The starting design was a nanobody set against a mostly helical face of its target, an HTH gntR-type domain-containing protein.

Target sequence: MSALDTALHGLRALIADGALRPGDRLPSEGELCERLGVSRGSLREAIRMLAALGVLDTRHGSGSYVSELRAADLIGSLSLTVGLLPMAGVLELTELRRVLEPHAAALAAARIDDETVEALDRVLDEIEATTDFEAQSRLDHEFHMAISGVAGNEALTSLIDVLRSRSRAYRISDPEDAAELKVHSDAGHRAILRGLAAADPVAASAAASAHVAYTEYWVRRYSGLED

Starting nanobody: QVQLQESGGGLVQAGGSLRLSCAASGRPFSIELMGWYRQAPGKERELVATIYSGGITYYADSVRGRFTIARDNAKNTVYLQMNSLNPEDTAVYYCNAFVQDLDTGRYGPYWGQGTQVTVSS

Structure prediction before any mutation:
Amino acid sequence: MSALDTALHGLRALIADGALRPGDRLPSEGELCERLGVSRGSLREAIRMLAALGVLDTRHGSGSYVSELRAADLIGSLSLTVGLLPMAGVLELTELRRVLEPHAAALAAARIDDETVEALDRVLDEIEATTDFEAQSRLDHEFHMAISGVAGNEALTSLIDVLRSRSRAYRISDPEDAAELKVHSDAGHRAILRGLAAADPVAASAAASAHVAYTEYWVRRYSGLED
Amino acid sequence: QVQLQESGGGLVQAGGSLRLSCAASGRPFSIELMGWYRQAPGKERELVATIYSGGITYYADSVRGRFTIARDNAKNTVYLQMNSLNPEDTAVYYCNAFVQDLDTGRYGPYWGQGTQVTVSS
């Protein structure tokens, strides 16, 4: 077992056993090195790895803390690696989105209030009015994340965010294809919102499923993975 | 492969009505949505109406209140009832279905050949 593995296992065990609780500040490096039987170099490397995994939160000038250890914190760390996926991997993520986003829309339809429906309506007005790709991508993400946020499951919201992050980078260069995608996307957004406004989980889910499936079609078409 | 068969176009006087239909057939498929587009001479193709598998409908602002889309799942057929037609509705109307091909698992749009609707003033 490497010194790094010993440090990782030891820190994980302190947290798992309850010796370090969510929000706790870590003991000094000297104390941890002594308790775990590892060098400072190995300990620092283990701390950086656990911070990247969302287990620890390193605060500027204040040391390291155990994170709140919410599912959302741990899931959110996946965004570091999802961006590395080749396009075949992006298609696999889109298949997961077809399961999760319709479910989030169904839950949102049961819970959404009129104020939020009106806010989403205004976001869609902005999407429809803009031609700037970056603005459209940001507003599109805002729309979908707001819906998943209403569903009330932070782990679900965090996972959808991660799954969407890679596909948001995708851009269609052909102007006619980009225009066709926008027409369908704008219509799909309105269909989802109508399901939400009607408090109809089945309708909202079906619209969200179609919307993600349409995204999958364009990703496959422009990725070169036609077969 | 999926085939779309359109019917119901023609010539009609302003204020009149037409009903378009489009039947989907072919090898096994799952239809996510069906709908109608139109293209007038010299203009871009525009979305007119769609109906989702869950029953939600969408209408372009230019036809809302005048056109009604409906779906007969038993026949895999979508209808567009067009009322209070005016000359600006003159266009080739295309049926569209967005489907999953069950043989390949892939999604894609399928288009009919188009049917001419002409509204005389």
């Amino acid at each position: 077992m490497s010194a790094l593995d010993t440090a990782l296992h030891g820190l994980r065990a302190l947290i798992a056993d309850g010796a370090l609780r969510p929000g706790d500040r870590l003991p000094s490096e000297g104390e941890l090195c002594e308790r775990l039987g590892v060098s400072r170099g190995s300990l620092r490397e283990a701390i950086r790895m656990l911070a990247a995994l969302g287990v620890l939160d390193t605060r500027h000038g204040s040391g390291s803390y155990v994170s709140e250890l919410r599912a959302a914190d741990l899931i959110g760390s996946l965004s570091l690696t999802v961006g590395l996926l080749p396009m075949a991997g992006v298609l696999e993520l889109t298949e997961l989105r077809r399961v999760l986003e319709p479910h989030a829309a169904a839950l949102a339809a049961a819970r959404i209030d009129d104020e939020t429906v009106e806010a989403l309506d205004r976001v869609l007005d902005e999407i429809e009015a803009t031609t700037d790709f970056e603005a459209q991508s940001r507003l599109d993400h805002e729309f979908h994340m707001a819906i998943s946020g209403v569903a009330g499951n932070e782990a679900l919201t965090s996972l959808i965010d991660v799954l969407r992050s890679r596909s948001r980078a995708y851009r269609i260069s052909d102007p006619e294809d980009a225009a066709e995608l926008k027409v369908h996307s704008d219509a799909g957004h309105r269909a989802i919102l109508r399901g939400l406004a009607a408090a109809d989980p089945v309708a909202a889910s079906a619209a969200a499923s179609a919307h993600v499936a349409y995204t999958e079609y364009w990703v496959r078409r422009y990725s070169g993975l036609e077969d | 492969q999926v085939q779309l068969q359109e019917s119901g176009g023609g010539l009609v006087q302003a204020g009149g009505s037409l009903r378009l239909s489009c039947a989907a057939s072919g090898r096994p498929f799952s239809i996510e949505l069906m709908g109608w587009y139109r293209q007038a001479p010299g203009k871009e193709r525009e979305l007119v109406a769609t109906i989702y598998s869950g029953g939600i409908t969408y209408y372009a602002d230019s036809v809302r209140g005048r056109f009604t889309i409906a779906r007969d799942n038993a026949k895999n057929t979508v209808y567009l009832q067009m009322n209070s037609l005016n000359p600006e509705d003159t266009a080739v109307y295309y049926c569209n279905a967005f489907v999953q091909d069950l043989d390949t698992g892939r999604y894609g749009p399928y288009w009919g050949q188009g049917t001419q609707v002409t509204v005389s003033s």

All structures and outcomes here came from computation, and none from experiment. Residues are numbered sequentially along each chain, without an antibody numbering scheme.

The nanobody's CDR3 lay across one target helix, with Phe98 against the target's Ala213, Tyr214 and Tyr217, and Pro109 also against Tyr217. Tyr107, in the same loop, hydrogen-bonded to the target's Arg98, while Arg106 sat near the similarly charged target Arg220. From CDR2, Tyr52, Ile56 and Tyr58 covered an alanine-rich stretch of the target that included Ala187, Ala191, Ala203 and Ala210. CDR1's Glu32 also reached Ala210, and the framework residues Tyr37 and Leu47 met the target's His184 and Val183, respectively.

The first step, p.Phe98Asp, was strongly disfavored by the calculation. The binder's phenylalanine had rested on the target's Ala213, Tyr214 and Tyr217, and with aspartate there, no reliable pose emerged. A short, charged side chain probably could neither cover that largely nonpolar patch nor make up for the water it would have to shed.

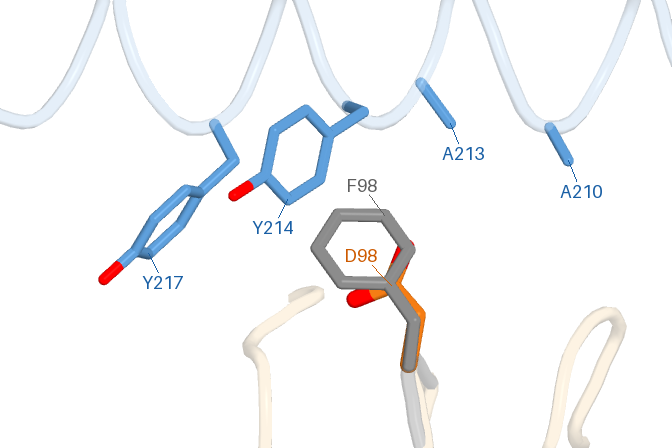
The p.Phe98Asp variant laid onto the earlier pose, with the old side chain in gray, the new one in orange, and target residues Ala210, Ala213, Tyr214 and Tyr217 in blue. In every panel, a dashed line is a polar contact in that particular model; only those that persist from model to model count as bonds in the text.

With p.Gly108Asp, the calculation saw essentially no difference. The CDR3 glycine had only grazed the target's Tyr217, whereas aspartate formed a salt bridge with the target's Arg220. Meanwhile, the binder's Tyr107 lost its contact with the target's Glu216. The gain and loss may have canceled, and exposed salt bridges often add little because water competes for both charges. The starting design remained the running best.

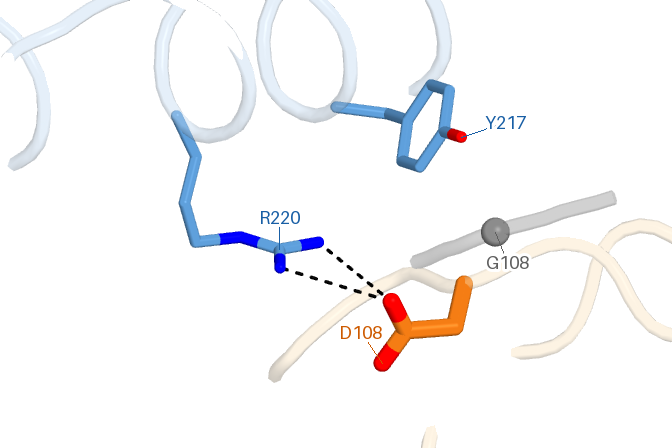
The p.Gly108Asp edit beside target residues Tyr217 and Arg220.

Next came p.Gly54Tyr + p.Thr57Tyr in CDR2, a pair the calculation disfavored. Gly54 had only brushed the target's Ala203 and Ala206, and the new tyrosine lay against Val202 and Ala206. Tyr57 kept threonine's backbone hydrogen bond to the target's Arg194 and added packing against it. Elsewhere, the binder's Arg106 gained a salt bridge with the target's Asp227. These added contacts did not explain the decline, and both edits were dropped.

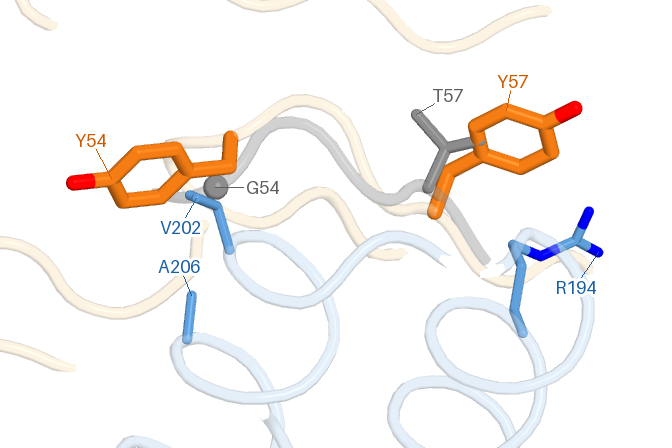
The p.Gly54Tyr + p.Thr57Tyr edits with target residues Arg194, Val202 and Ala206.

On its own, p.Gly54Leu was also disfavored. Where glycine had sat lightly by the target's Ala203 and Ala206, leucine left the complex without a dependable pose. Together with the tyrosine variant, this suggested that the CDR2 turn may need glycine's small size or its unusual backbone freedom.

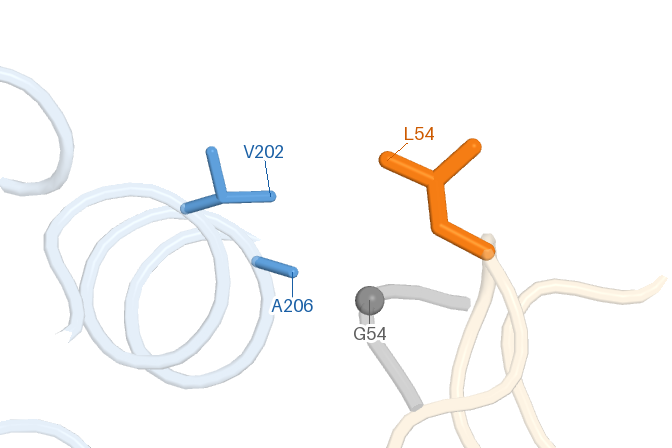
The p.Gly54Leu edit near target residues Val202 and Ala206.

The calculation came down heavily against p.Tyr52Val + p.Tyr107Trp. The binder's Tyr52 had covered the target's Ala191 and Ala210, and its Tyr107 had lain against Arg98, Ala213 and Glu216. The variant could not be placed with confidence. Valine may have been too short for the first site, or tryptophan too bulky for the second, but the pairing left the cause open.

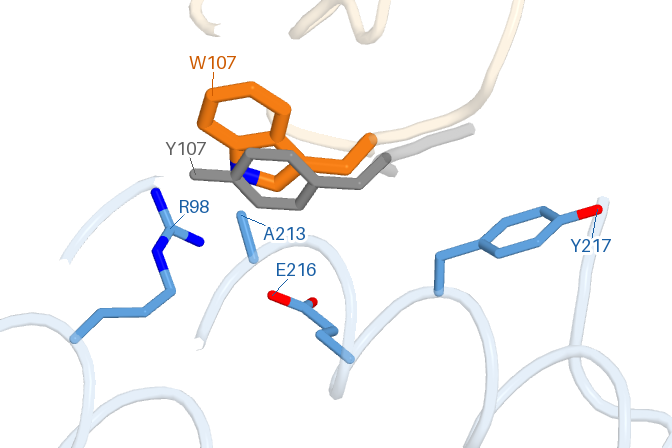
The p.Tyr107Trp edit with target residues Arg98, Ala213, Glu216 and Tyr217.

The edit p.Pro109Trp was neither favored nor disfavored. Proline in CDR3 had contacted the target's Tyr217, and tryptophan kept that contact while extending to His184 and Tyr214. There was evidently room for a large ring, though its extra reach may have been offset by losing proline's stiffening of the loop. Proline stayed.

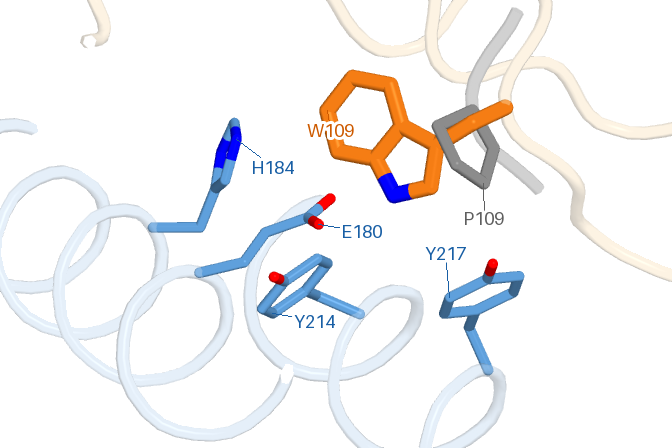
The p.Pro109Trp edit among target residues Glu180, His184, Tyr214 and Tyr217.

The combination p.Tyr107Phe + p.Gly108Ala was favored by the calculation and became the running best. The binder's Phe107 gave up tyrosine's hydrogen bond to the target's Arg98 but still packed against Arg98, Ala213 and Glu216. Ala108, like the glycine before it, only skimmed the target's Tyr217. The hydrogen bond therefore looked dispensable. Removing a partly buried hydroxyl could have helped, as could steadying the loop with alanine, but neither edit could be credited alone.

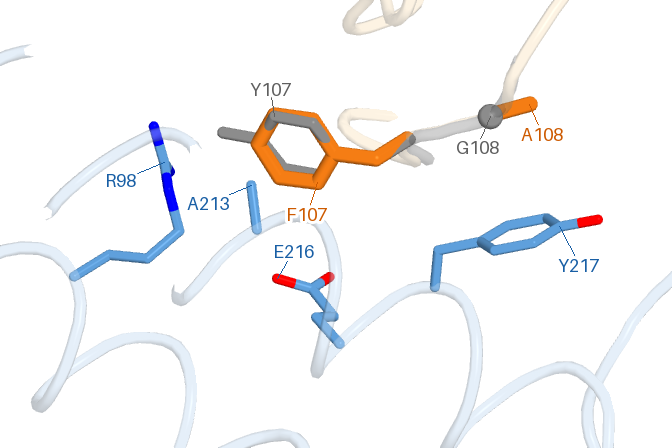
The p.Tyr107Phe + p.Gly108Ala edits with target residues Arg98, Ala213, Glu216 and Tyr217.

Made on that new background, p.Phe107Leu was sharply disfavored. The ring's contacts with the target's Arg98, Ala213 and Glu216 gave way to an uncertain pose. Since leucine is hydrophobic too, greasiness alone seemed insufficient. A flat aromatic face can lie along an arginine in a way that a branched aliphatic side chain cannot.

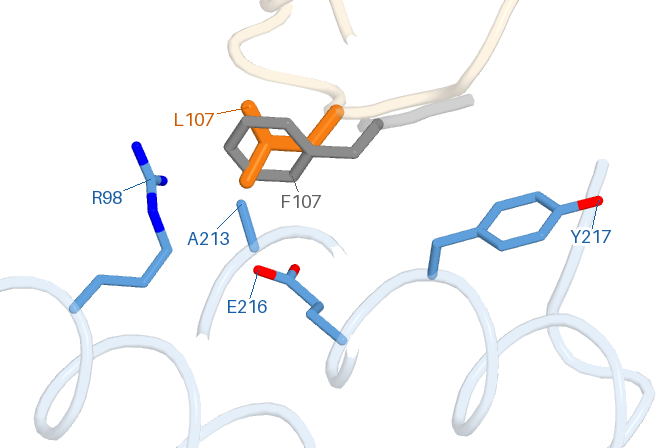
The p.Phe107Leu edit facing target residues Arg98, Ala213, Glu216 and Tyr217.

For p.Gly105Ala + p.Ala108Pro, the calculation was again strongly unfavorable. In CDR3, Gly105 had made no consistent contact with the target, and Ala108 had only a glancing one with Tyr217, yet the variant had no trustworthy pose. Both edits restrict the backbone, so either might have bent the loop away from the shape that presented Phe107.

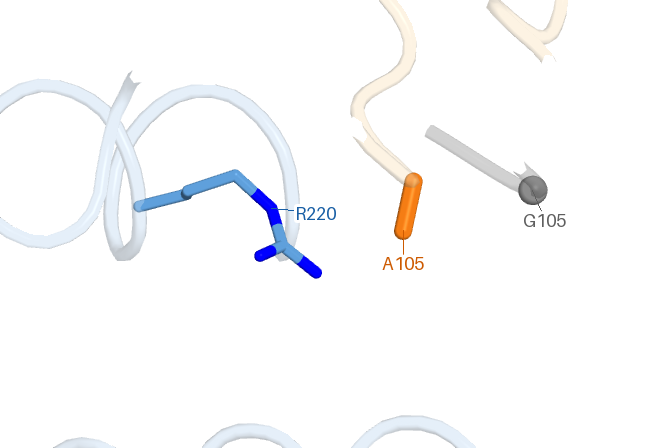
The p.Gly105Ala edit, with the variant laid onto the earlier pose, near target residue Arg220.

The step to p.Phe98Ser was disfavored by a wide margin. Replacing the binder ring that lay on the target's Ala213, Tyr214 and Tyr217 once more left no convincing pose. Serine is uncharged, so the earlier result with aspartate probably reflected the missing ring and not just the added charge.

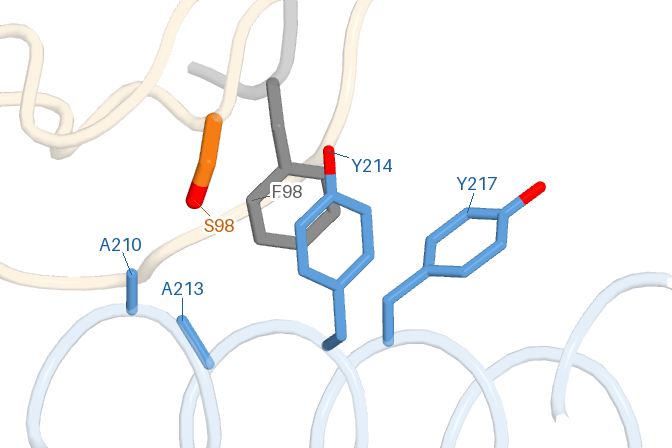
The p.Phe98Ser edit with target residues Ala210, Ala213, Tyr214 and Tyr217.

The calculation also disfavored p.Asn96Ala, though less severely. Asparagine at the base of CDR3 had made marginal contact with the target's His184, and alanine had no steady partner. So small a loss hardly explained the result, although the asparagine may have helped support the binder's own loop.

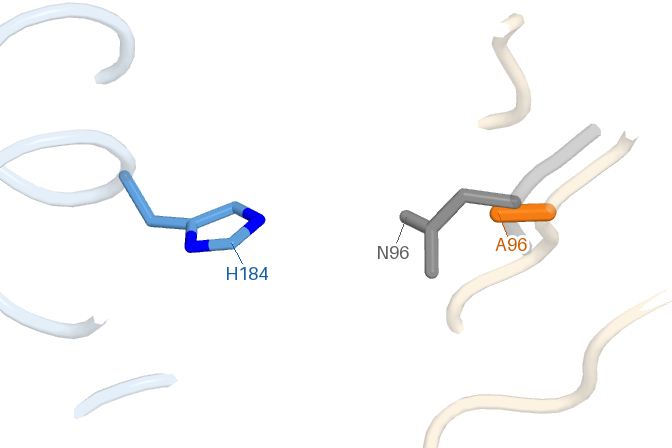
The p.Asn96Ala edit next to target residue His184.

With p.Ile56Ala, the calculation favored the variant, which took over as the running best. Isoleucine in CDR2 had pressed against the target's Ala191, Arg194, Gly195 and Ala203, while alanine touched only Ala191. Less contact thus gave a better prediction. One plausible reading is that the branched side chain had crowded this spot, and a methyl group let the loop settle more comfortably.

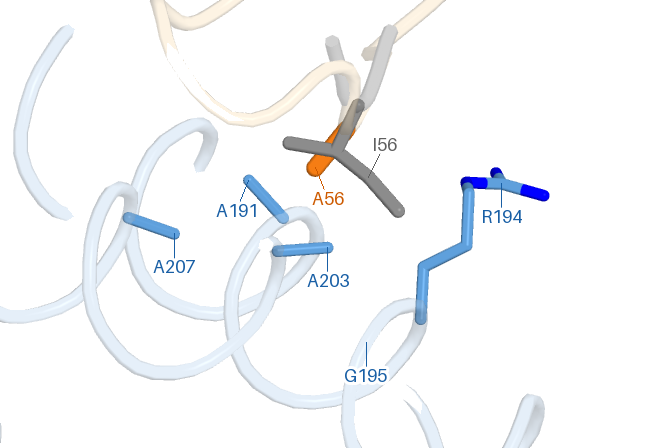
The p.Ile56Ala edit with target residues Ala191, Arg194, Gly195, Ala203 and Ala207.

The pair p.Thr57Gln + p.Phe107Met was heavily disfavored. The binder's Gln57 preserved the backbone hydrogen bond to the target's Arg194. Met107, however, kept only the contact with the target's Ala213, losing Arg98 and Glu216. That loss echoed the leucine result and made the missing ring the likelier cause, though a contribution from glutamine could not be excluded.

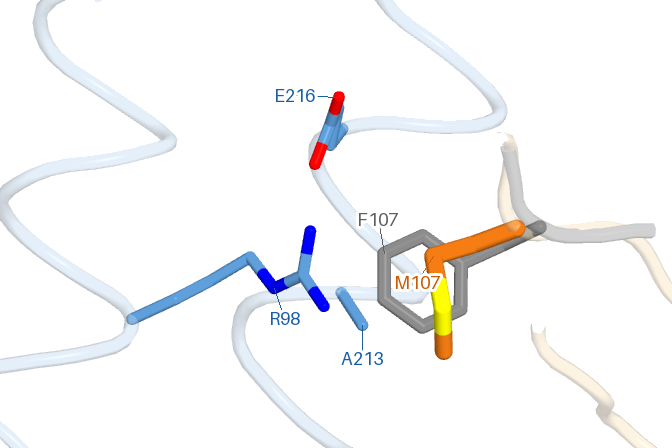
The p.Phe107Met edit with target residues Arg98, Ala213 and Glu216.

Then p.Phe98Pro was strongly disfavored by the calculation. Without the binder's phenylalanine against the target's Ala213, Tyr214 and Tyr217, the pose again became unreliable. Proline may also have disturbed the backbone, but what it shared with aspartate and serine was the lack of a large aromatic surface.

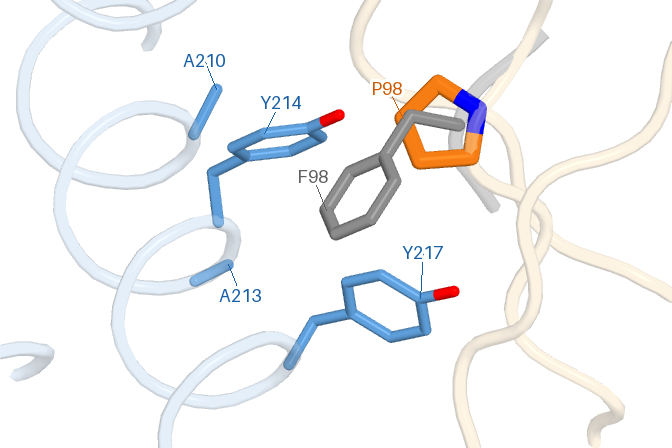
The p.Phe98Pro variant laid onto the earlier pose, with target residues Ala210, Ala213, Tyr214 and Tyr217.

In CDR1, p.Leu33Phe was favored and gave a new running best. Leucine had scarcely reached the target's Ala210, whereas phenylalanine packed against His184 and Tyr214. The ring appeared to fill space between target residues already engaged by the binder's Tyr37 and Phe98, joining their contacts into a more continuous aromatic patch.

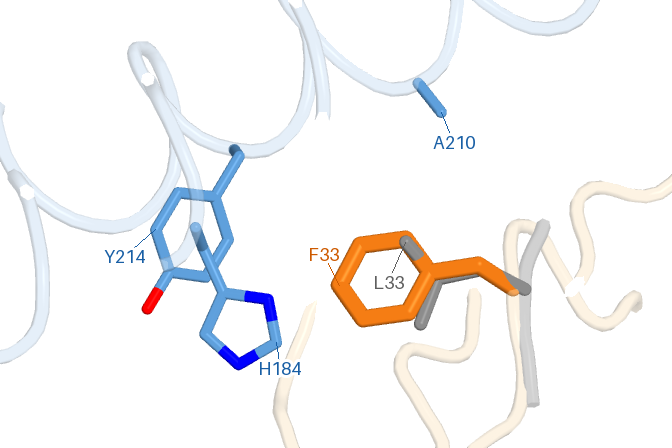
The p.Leu33Phe edit with target residues His184, Ala210 and Tyr214.

The best design overall carried p.Leu33Phe + p.Ile56Ala + p.Tyr107Phe + p.Gly108Ala. The calculation favored it greatly over the start and predicted its interface with confidence.

Final nanobody: QVQLQESGGGLVQAGGSLRLSCAASGRPFSIEFMGWYRQAPGKERELVATIYSGGATYYADSVRGRFTIARDNAKNTVYLQMNSLNPEDTAVYYCNAFVQDLDTGRFAPYWGQGTQVTVSS

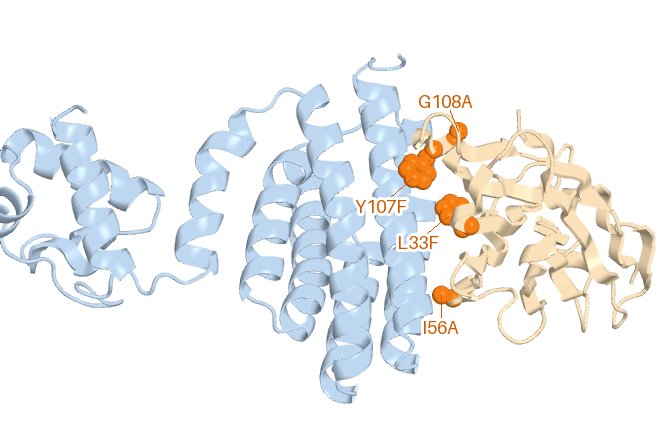
The whole final complex, with the target in pale blue, the binder in pale orange, and side chains that differ from the start as orange spheres.

Against this target, the predictions favored an interface carried by aromatic rings: binder Phe98 on the target's Ala213, Tyr214 and Tyr217, Phe107 on Arg98, Ala213 and Glu216, and Phe33 on His184 and Tyr214. Around them, the binder retained Tyr37 at the target's His184, Leu47 at Val183, Tyr52 over Ala191 and Ala210 with a hydrogen bond to the backbone of Gly188, Thr57 at Arg194, and Tyr58 on Ala187 and Arg190, although none of these was tested alone. Where CDR2 came close to the target, the predictions favored small residues, namely glycine at binder position 54 and alanine at 56.

The changes to avoid, by the same predictions, were removing the rings at binder positions 98 and 107, adding bulk at 54, trimming Asn96, and restricting CDR3 at 105 and 108 together. A salt bridge from position 108 or a larger ring at 109 brought no predicted gain.